Designing a minibinder against a BON domain-containing protein

A tryptophan on a helix is the most distinctive residue of this site, which belongs to a BON domain-containing protein from Cupriavidus. The binder is a helical miniprotein of 63 residues. All structures and outcomes here are computed from models of the interface, not measured.

Target sequence: MSELNPAPGAGADHSQRATRVRSDASLHDLLCERLWRSGIDVSEVSVTVQEGAVTLEGAIGTRADRARVEDAIDRIPGVRAVENRVRVAPDRSSAGR

Starting binder: PSFLERVRESGKPFKELIREAIERGELPAEGYIDRIRELAKEDKNIRFLYKNYFPEEARRYPQ

The tryptophan is target W36, on a helix with H28, D29, C32, E33, L35 and R37. Beside it run a target loop, D41 to E44, and a strand, V45 to V47. The binder surrounds the tryptophan with V7 from helix 1, F14 and L17 from helix 2, and F48 and L49 from helix 4. Every substitution is in the binder, and each variant is built from and compared with the incumbent, the best design so far.

We begin with F14V and K44Y. Binder F14 rests against target W36, while K44, on helix 4, lies along target D41 and S43 and forms a salt bridge with D41. Predicted affinity falls sharply, and the model cannot place the variant reliably. Losing either the aromatic ring or the charge pair could be responsible.

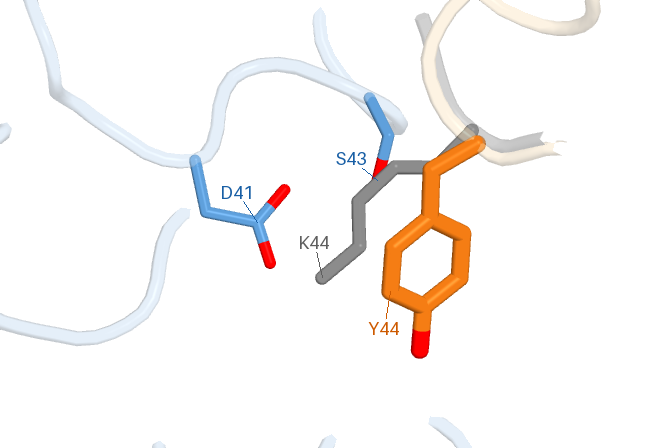
K44Y near target D41 and S43, with the old side chain gray, the new one orange and target residues blue. Dashes in these pictures mark polar contacts in a single prediction; the text goes by what most predictions agree on, which may be fewer bonds.

R47Q changes a helix 4 arginine that only grazes target S43. The binder is predicted to bind about as tightly, and the starting design stays. Glutamine settles against S43, apparently a fair exchange for a marginal contact.

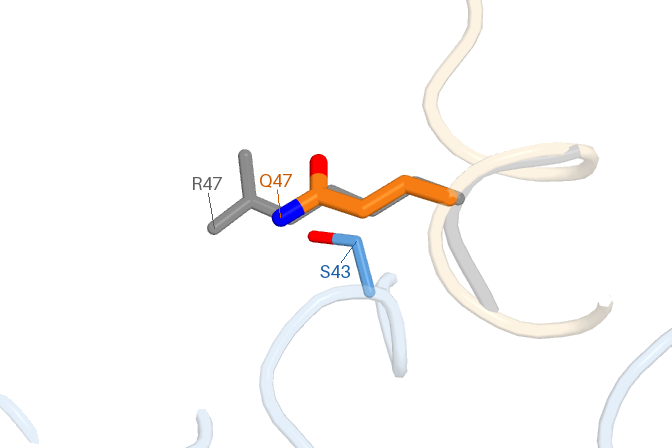
R47Q near target S43, with the old binder laid onto the new pose.

G11D replaces a loop glycine that brushes target R37. It tightens predicted binding and gives a new incumbent. Aspartate itself still hardly reaches R37, but the backbone of binder S10 gains a hydrogen bond to it. The benefit may come from a better positioned loop.

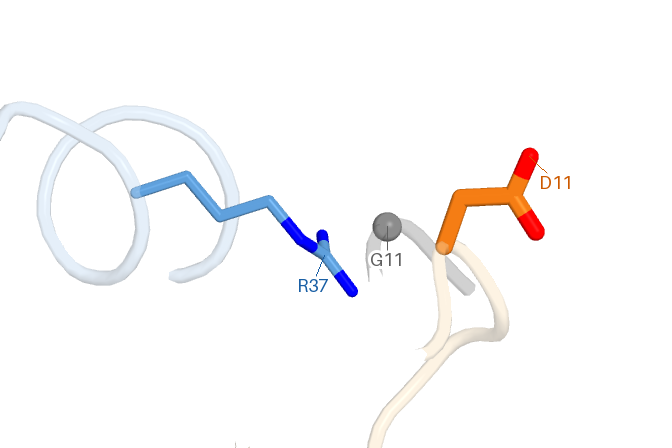
G11D near target R37.

Next come K44Y and Y53K, both on helix 4. The lysine pairs with target D41, and the tyrosine lies over target D29 and C32. We expect a large loss in affinity, and no dependable binding mode emerges. A salt bridge and an aromatic contact are removed together, so their costs cannot be separated.

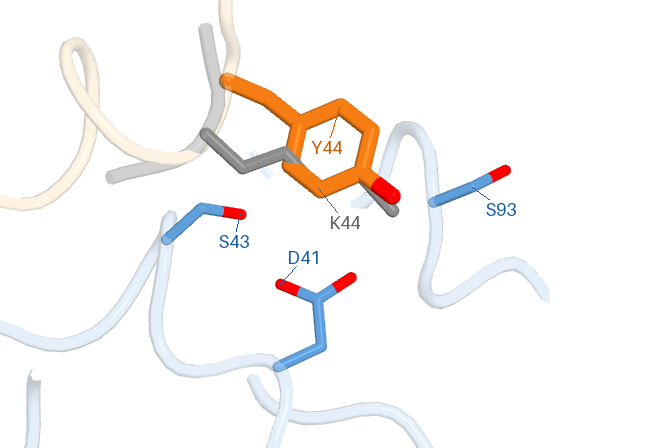
K44Y near target D41 and S43, with the variant laid onto the earlier pose.

R47N and F48L alter neighbours on helix 4. In the incumbent, R47 touches target S43 and now forms a salt bridge with E44, while F48 nestles among target C32, L35, W36 and V42. The modelled interaction is badly undermined, and the placement is uncertain. The lost charge pair and the smaller hydrophobic side chain are both plausible causes.

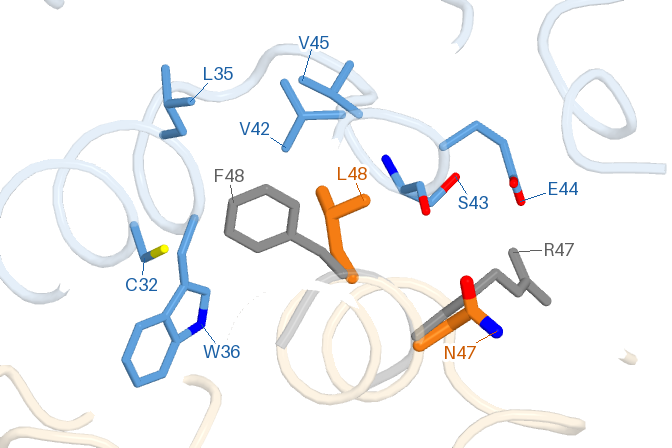
F48L and R47N near target C32, L35, W36, V42, S43 and E44, with the variant laid onto the earlier pose.

K44Y is now paired with L49Q, exchanging the partner of target D41 and a helix 4 leucine that leans on target W36. This variant is predicted to be much the weaker binder, again without a trustworthy orientation. Polar glutamine may suit the tryptophan poorly, but K44Y, present in two earlier losses, could account for the result.

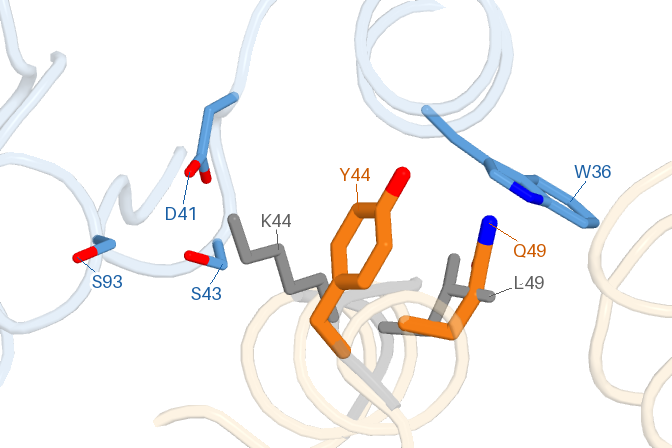
K44Y and L49Q near target W36, D41 and S43, with the variant laid onto the earlier pose.

F48L alone tests the ring that sits among target C32, L35, W36 and V42. Computed affinity drops steeply, and the model finds no convincing complex. This substitution is thus sufficient for a large loss. Leucine is hydrophobic too, so the patch probably needs the size and flat shape of phenylalanine.

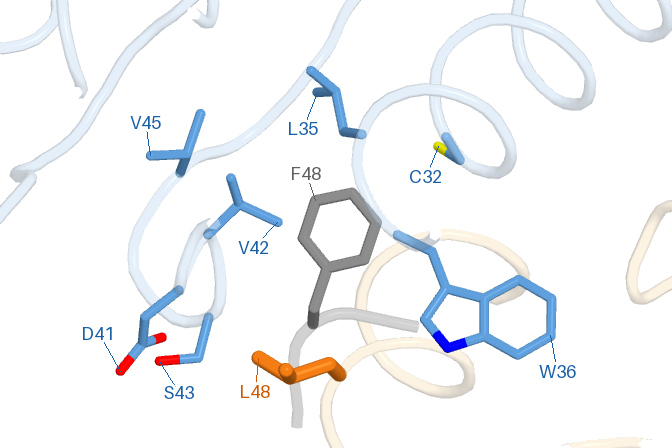
F48L near target C32, L35, W36 and V42.

A21G on helix 2 and E57D on helix 5 change residues with no steady hold on the target. The binder is predicted to bind more tightly and becomes the incumbent, keeping G11D. Neither new residue makes steady contact, but hydrogen bonds appear from the binder's F14 backbone and Y53 to target E33, and from its N52 backbone to target H28. Binder V7 loses a backbone hydrogen bond to target W36, and L17 loses its contact there. A small resettling of the binder may explain the gain, though neither substitution can be credited alone.

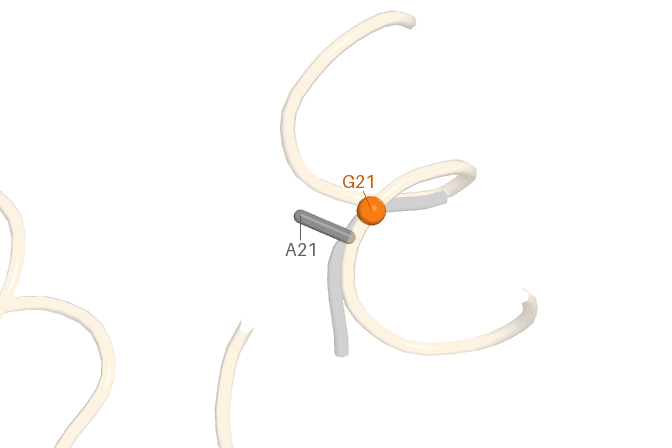
A21G, with no target residue close enough to be drawn.

Consider R47Y with N52T. Binder R47 pairs with target E44. N52, also on helix 4, touches target C32 and S46 and hydrogen bonds to the backbone of target V45 and V47. The pair greatly loosens predicted binding and leaves the docking in doubt. Threonine probably cannot reproduce the amide's bonds to the strand, and tyrosine cannot supply the positive charge.

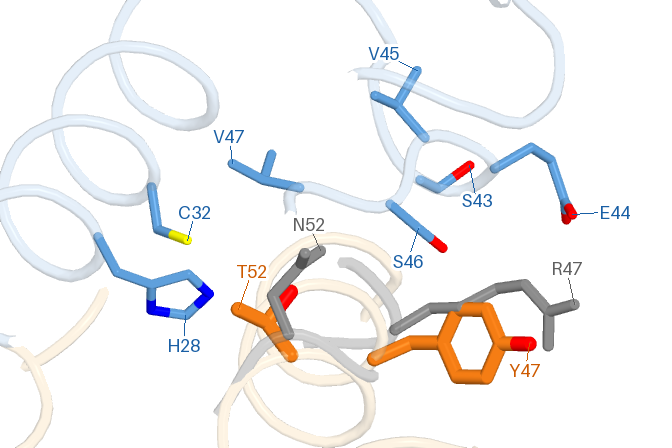
N52T and R47Y near target H28, C32, E44, V45, S46 and V47.

K44N changes only the lysine that pairs with target D41 and lies against S43. We expect a loss in affinity, plain but smaller than those of the K44Y pairs. Asparagine keeps the S43 contact and loses the salt bridge, which suggests that the charge pair matters.

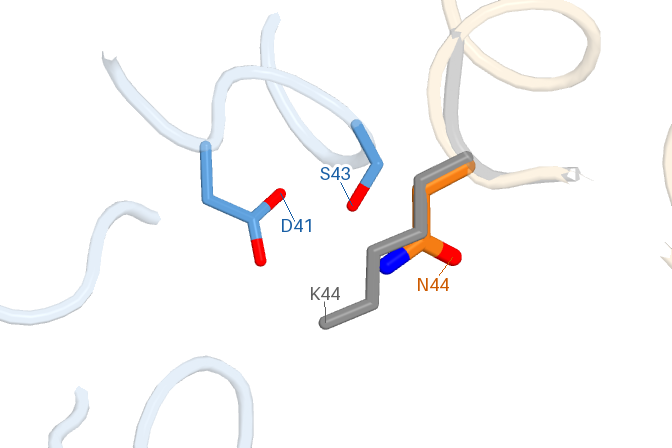
K44N near target D41 and S43.

S10E comes with Y53H. The backbone of binder S10 bonds to target R37, while Y53 covers target D29 and C32 and hydrogen bonds to E33 and the D29 backbone. The predicted interaction is greatly weakened. Histidine retains only C32, and glutamate makes no steady contact. The binder's K12 and F14 backbones lose their bonds to target R37 and E33, and binder D11 comes close to that like-charged E33. Both a displaced loop and the shorter ring may contribute.

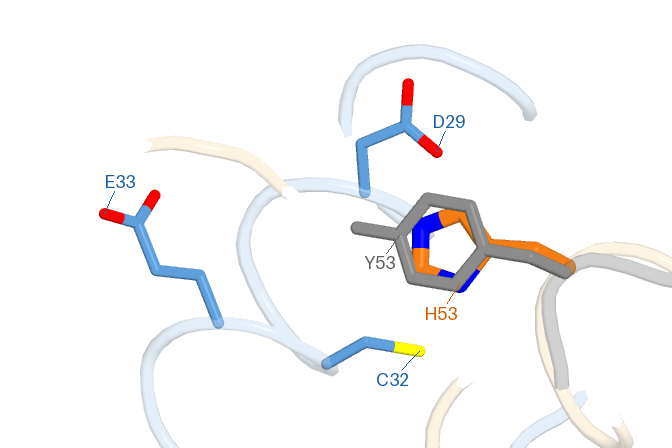
Y53H near target D29, C32 and E33.

N45V and L49F replace helix 4 residues that both touch target W36. In the prediction this is by far the weaker binder. Both new side chains still meet W36, F49 also reaches target C32, and binder Y53 gains a hydrogen bond to target D29. However, binder V7 leaves the tryptophan, and the K12 and F14 backbone bonds disappear. Added bulk may push the other side of the binder away.

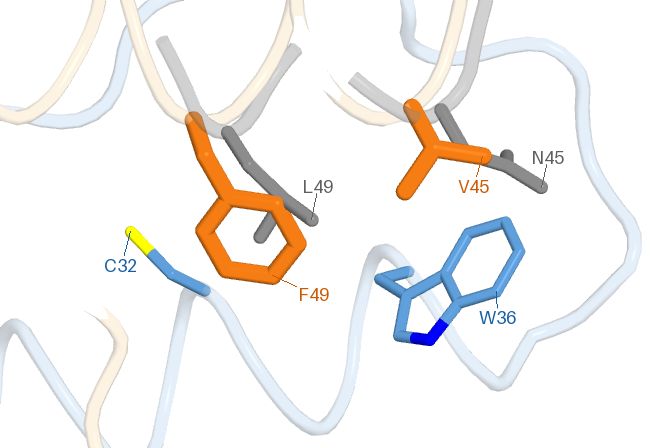
L49F and N45V near target C32 and W36.

V7H and R47Q change the helix 1 valine against target W36 and the arginine paired with target E44. Modelled affinity is far lower. Histidine still touches W36, while glutamine only skims target S43. R47Q was neutral earlier, but the arginine then had no salt bridge to lose. That loss, a poorly fitting histidine, or both may explain this result.

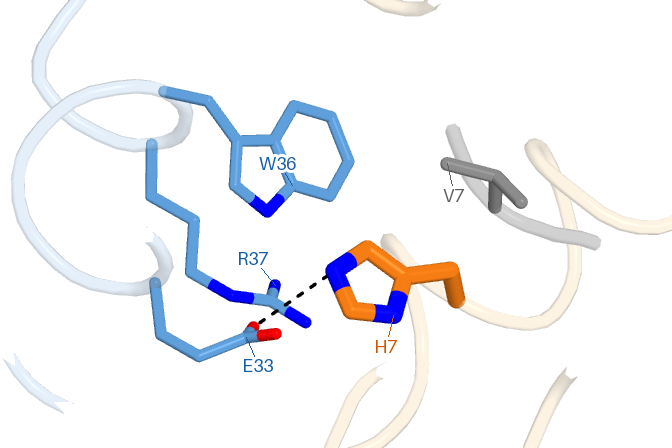
V7H near target E33, W36 and R37, with the old binder laid onto the new pose.

N52S shortens the side chain that touches target C32 and S46 and bonds to the strand backbone. The binder is predicted to bind far less tightly. Serine keeps the bonds to target H28 and V47 but loses V45, C32 and S46. Binder P13 and Y53 pick up contacts with target D29 and H28, yet the K12 and F14 backbone bonds and the salt bridge from binder K15 to D29 are lost, and binder D11 nears target E33. The asparagine amide seems to hold the whole binder in register.

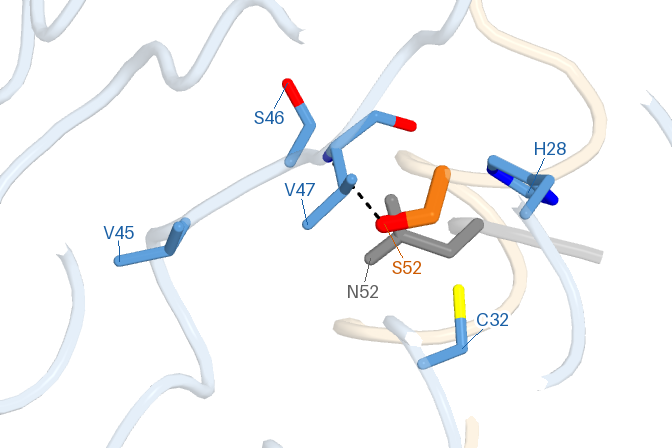
N52S near target H28, C32, V45, S46 and V47.

F48I with L49F moves the aromatic ring one position along helix 4. The old F48 fills the hydrophobic patch, and L49 adjoins target W36. Predicted binding loosens drastically, with no credible placement. As with F48L, an aliphatic side chain probably fits the patch poorly, although L49F may add to the damage.

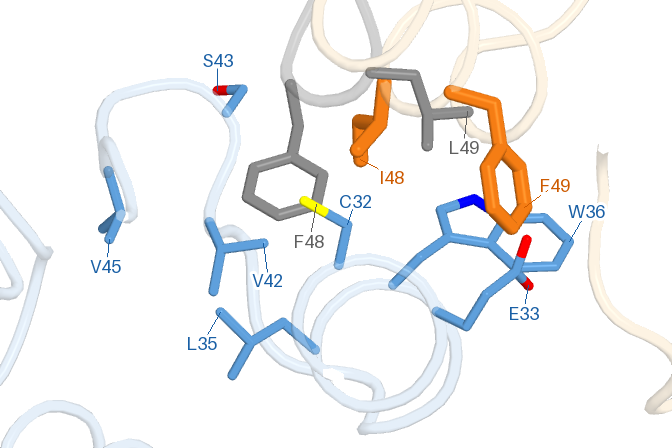
F48I and L49F near target C32, L35, W36 and V42.

F48N puts an amide in place of the ring among target C32, L35, W36 and V42. We expect a severe loss in affinity, and the model cannot settle on a complex. A small polar side chain presumably leaves this nonpolar surface poorly covered.

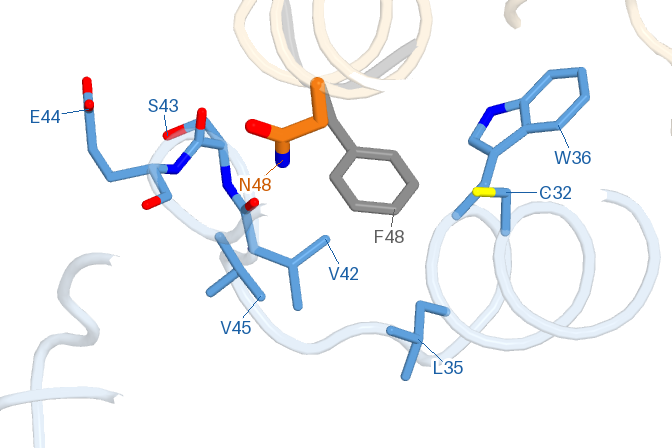
F48N near target C32, L35, W36 and V42, with the variant laid onto the earlier pose.

D11G restores the loop glycine near target R37, and K15P replaces the helix 2 lysine paired with target D29. The computed interaction is seriously undermined. Glycine brushes target E33 and R37, and proline scarcely reaches D29. Binder K12 loses its backbone bond to R37, and Y53 trades a bond to E33 for one to D29. Undoing an earlier gain, removing a salt bridge and putting proline in a helix could each contribute.

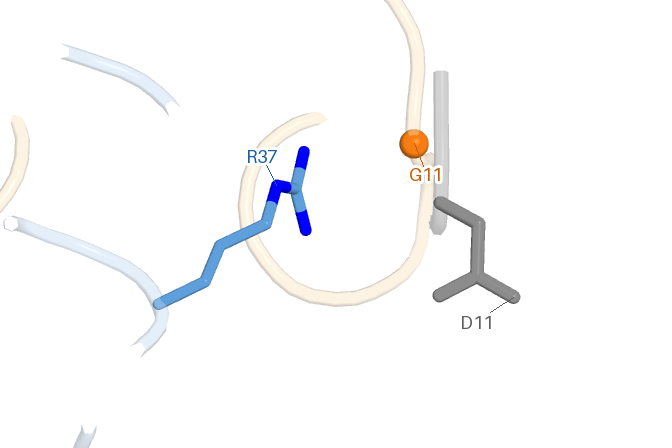
D11G near target R37.

N45D and I46M both lie on helix 4, where the asparagine touches target W36 and the isoleucine has no steady target contact. This variant is predicted to be the stronger binder and becomes the incumbent. Aspartate still touches W36 and methionine remains out of steady contact, so the contacts do not explain the gain.

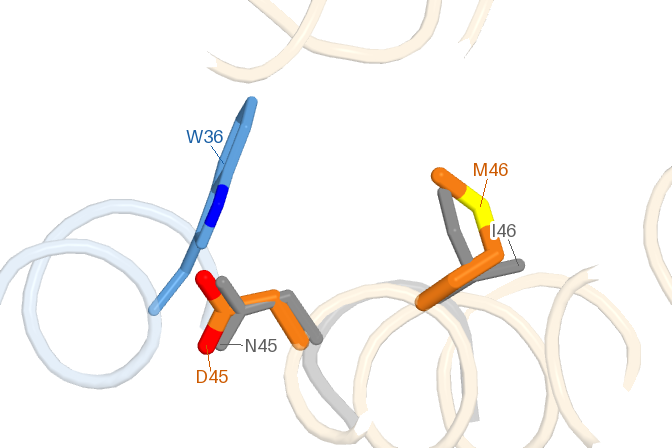
N45D and I46M near target W36.

S10Y and Y53W enlarge the loop serine bonded to target R37 and the tyrosine that meets target D29, C32 and E33. Predicted affinity falls a long way. Y10 keeps the backbone bond. W53 touches all three target residues and bonds to D29, but the tyrosine's bonds to E33 and the D29 backbone are gone, and binder F14 leaves target W36. The larger rings may disturb the fit.

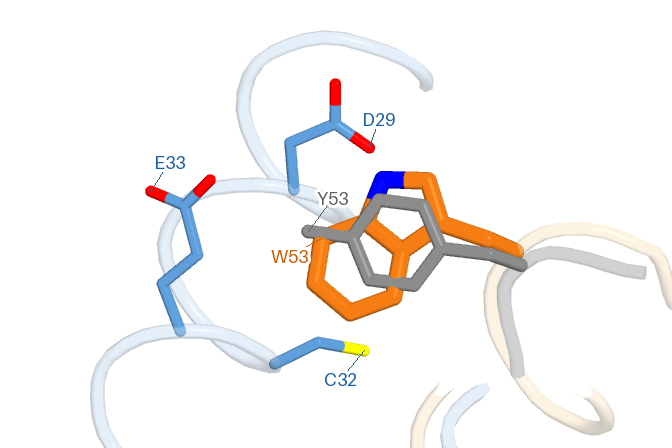
Y53W near target D29, C32 and E33.

The best design overall carries G11D, A21G, N45D, I46M and E57D. It ranks far above the start, with a confidently predicted interface.

Final binder: PSFLERVRESDKPFKELIREGIERGELPAEGYIDRIRELAKEDKDMRFLYKNYFPEDARRYPQ

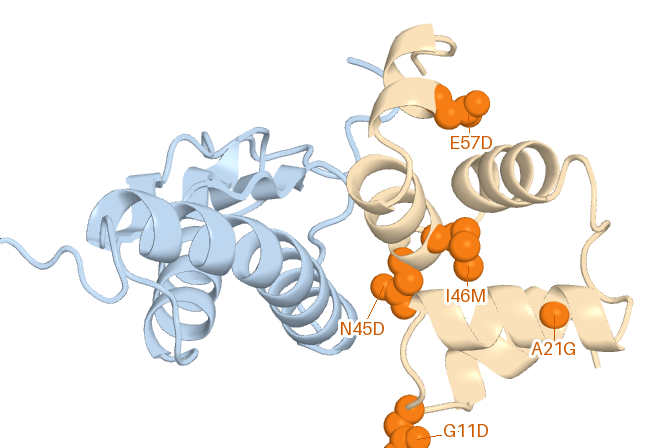
The final complex, with the target pale blue, the binder pale orange and side chains that differ from the start as orange spheres.

The predictions favor two anchors on binder helix 4: phenylalanine at 48, against target C32, L35, W36, V42 and V45, and asparagine at 52, bonding to the target strand backbone. They also favor lysine at binder 44, opposite target D41. Single substitutions support all three.

With less certainty, they favor keeping binder V7, F14 and L49 around target W36, and tyrosine at binder 53 to bond with target D29 and E33. Positive side chains suit the acidic rim, where binder K15 meets target D29 and binder R47 and K51 meet target E44. Aspartate at binder 11 is favored in the loop whose backbone holds target R37.

The predictions argue against aliphatic or small polar residues at binder 48, a shorter side chain at 52, removal of salt bridges, and probably extra bulk beside the tryptophan. Every predicted gain here leaves the anchors intact and changes residues at the edge of the interface or outside it.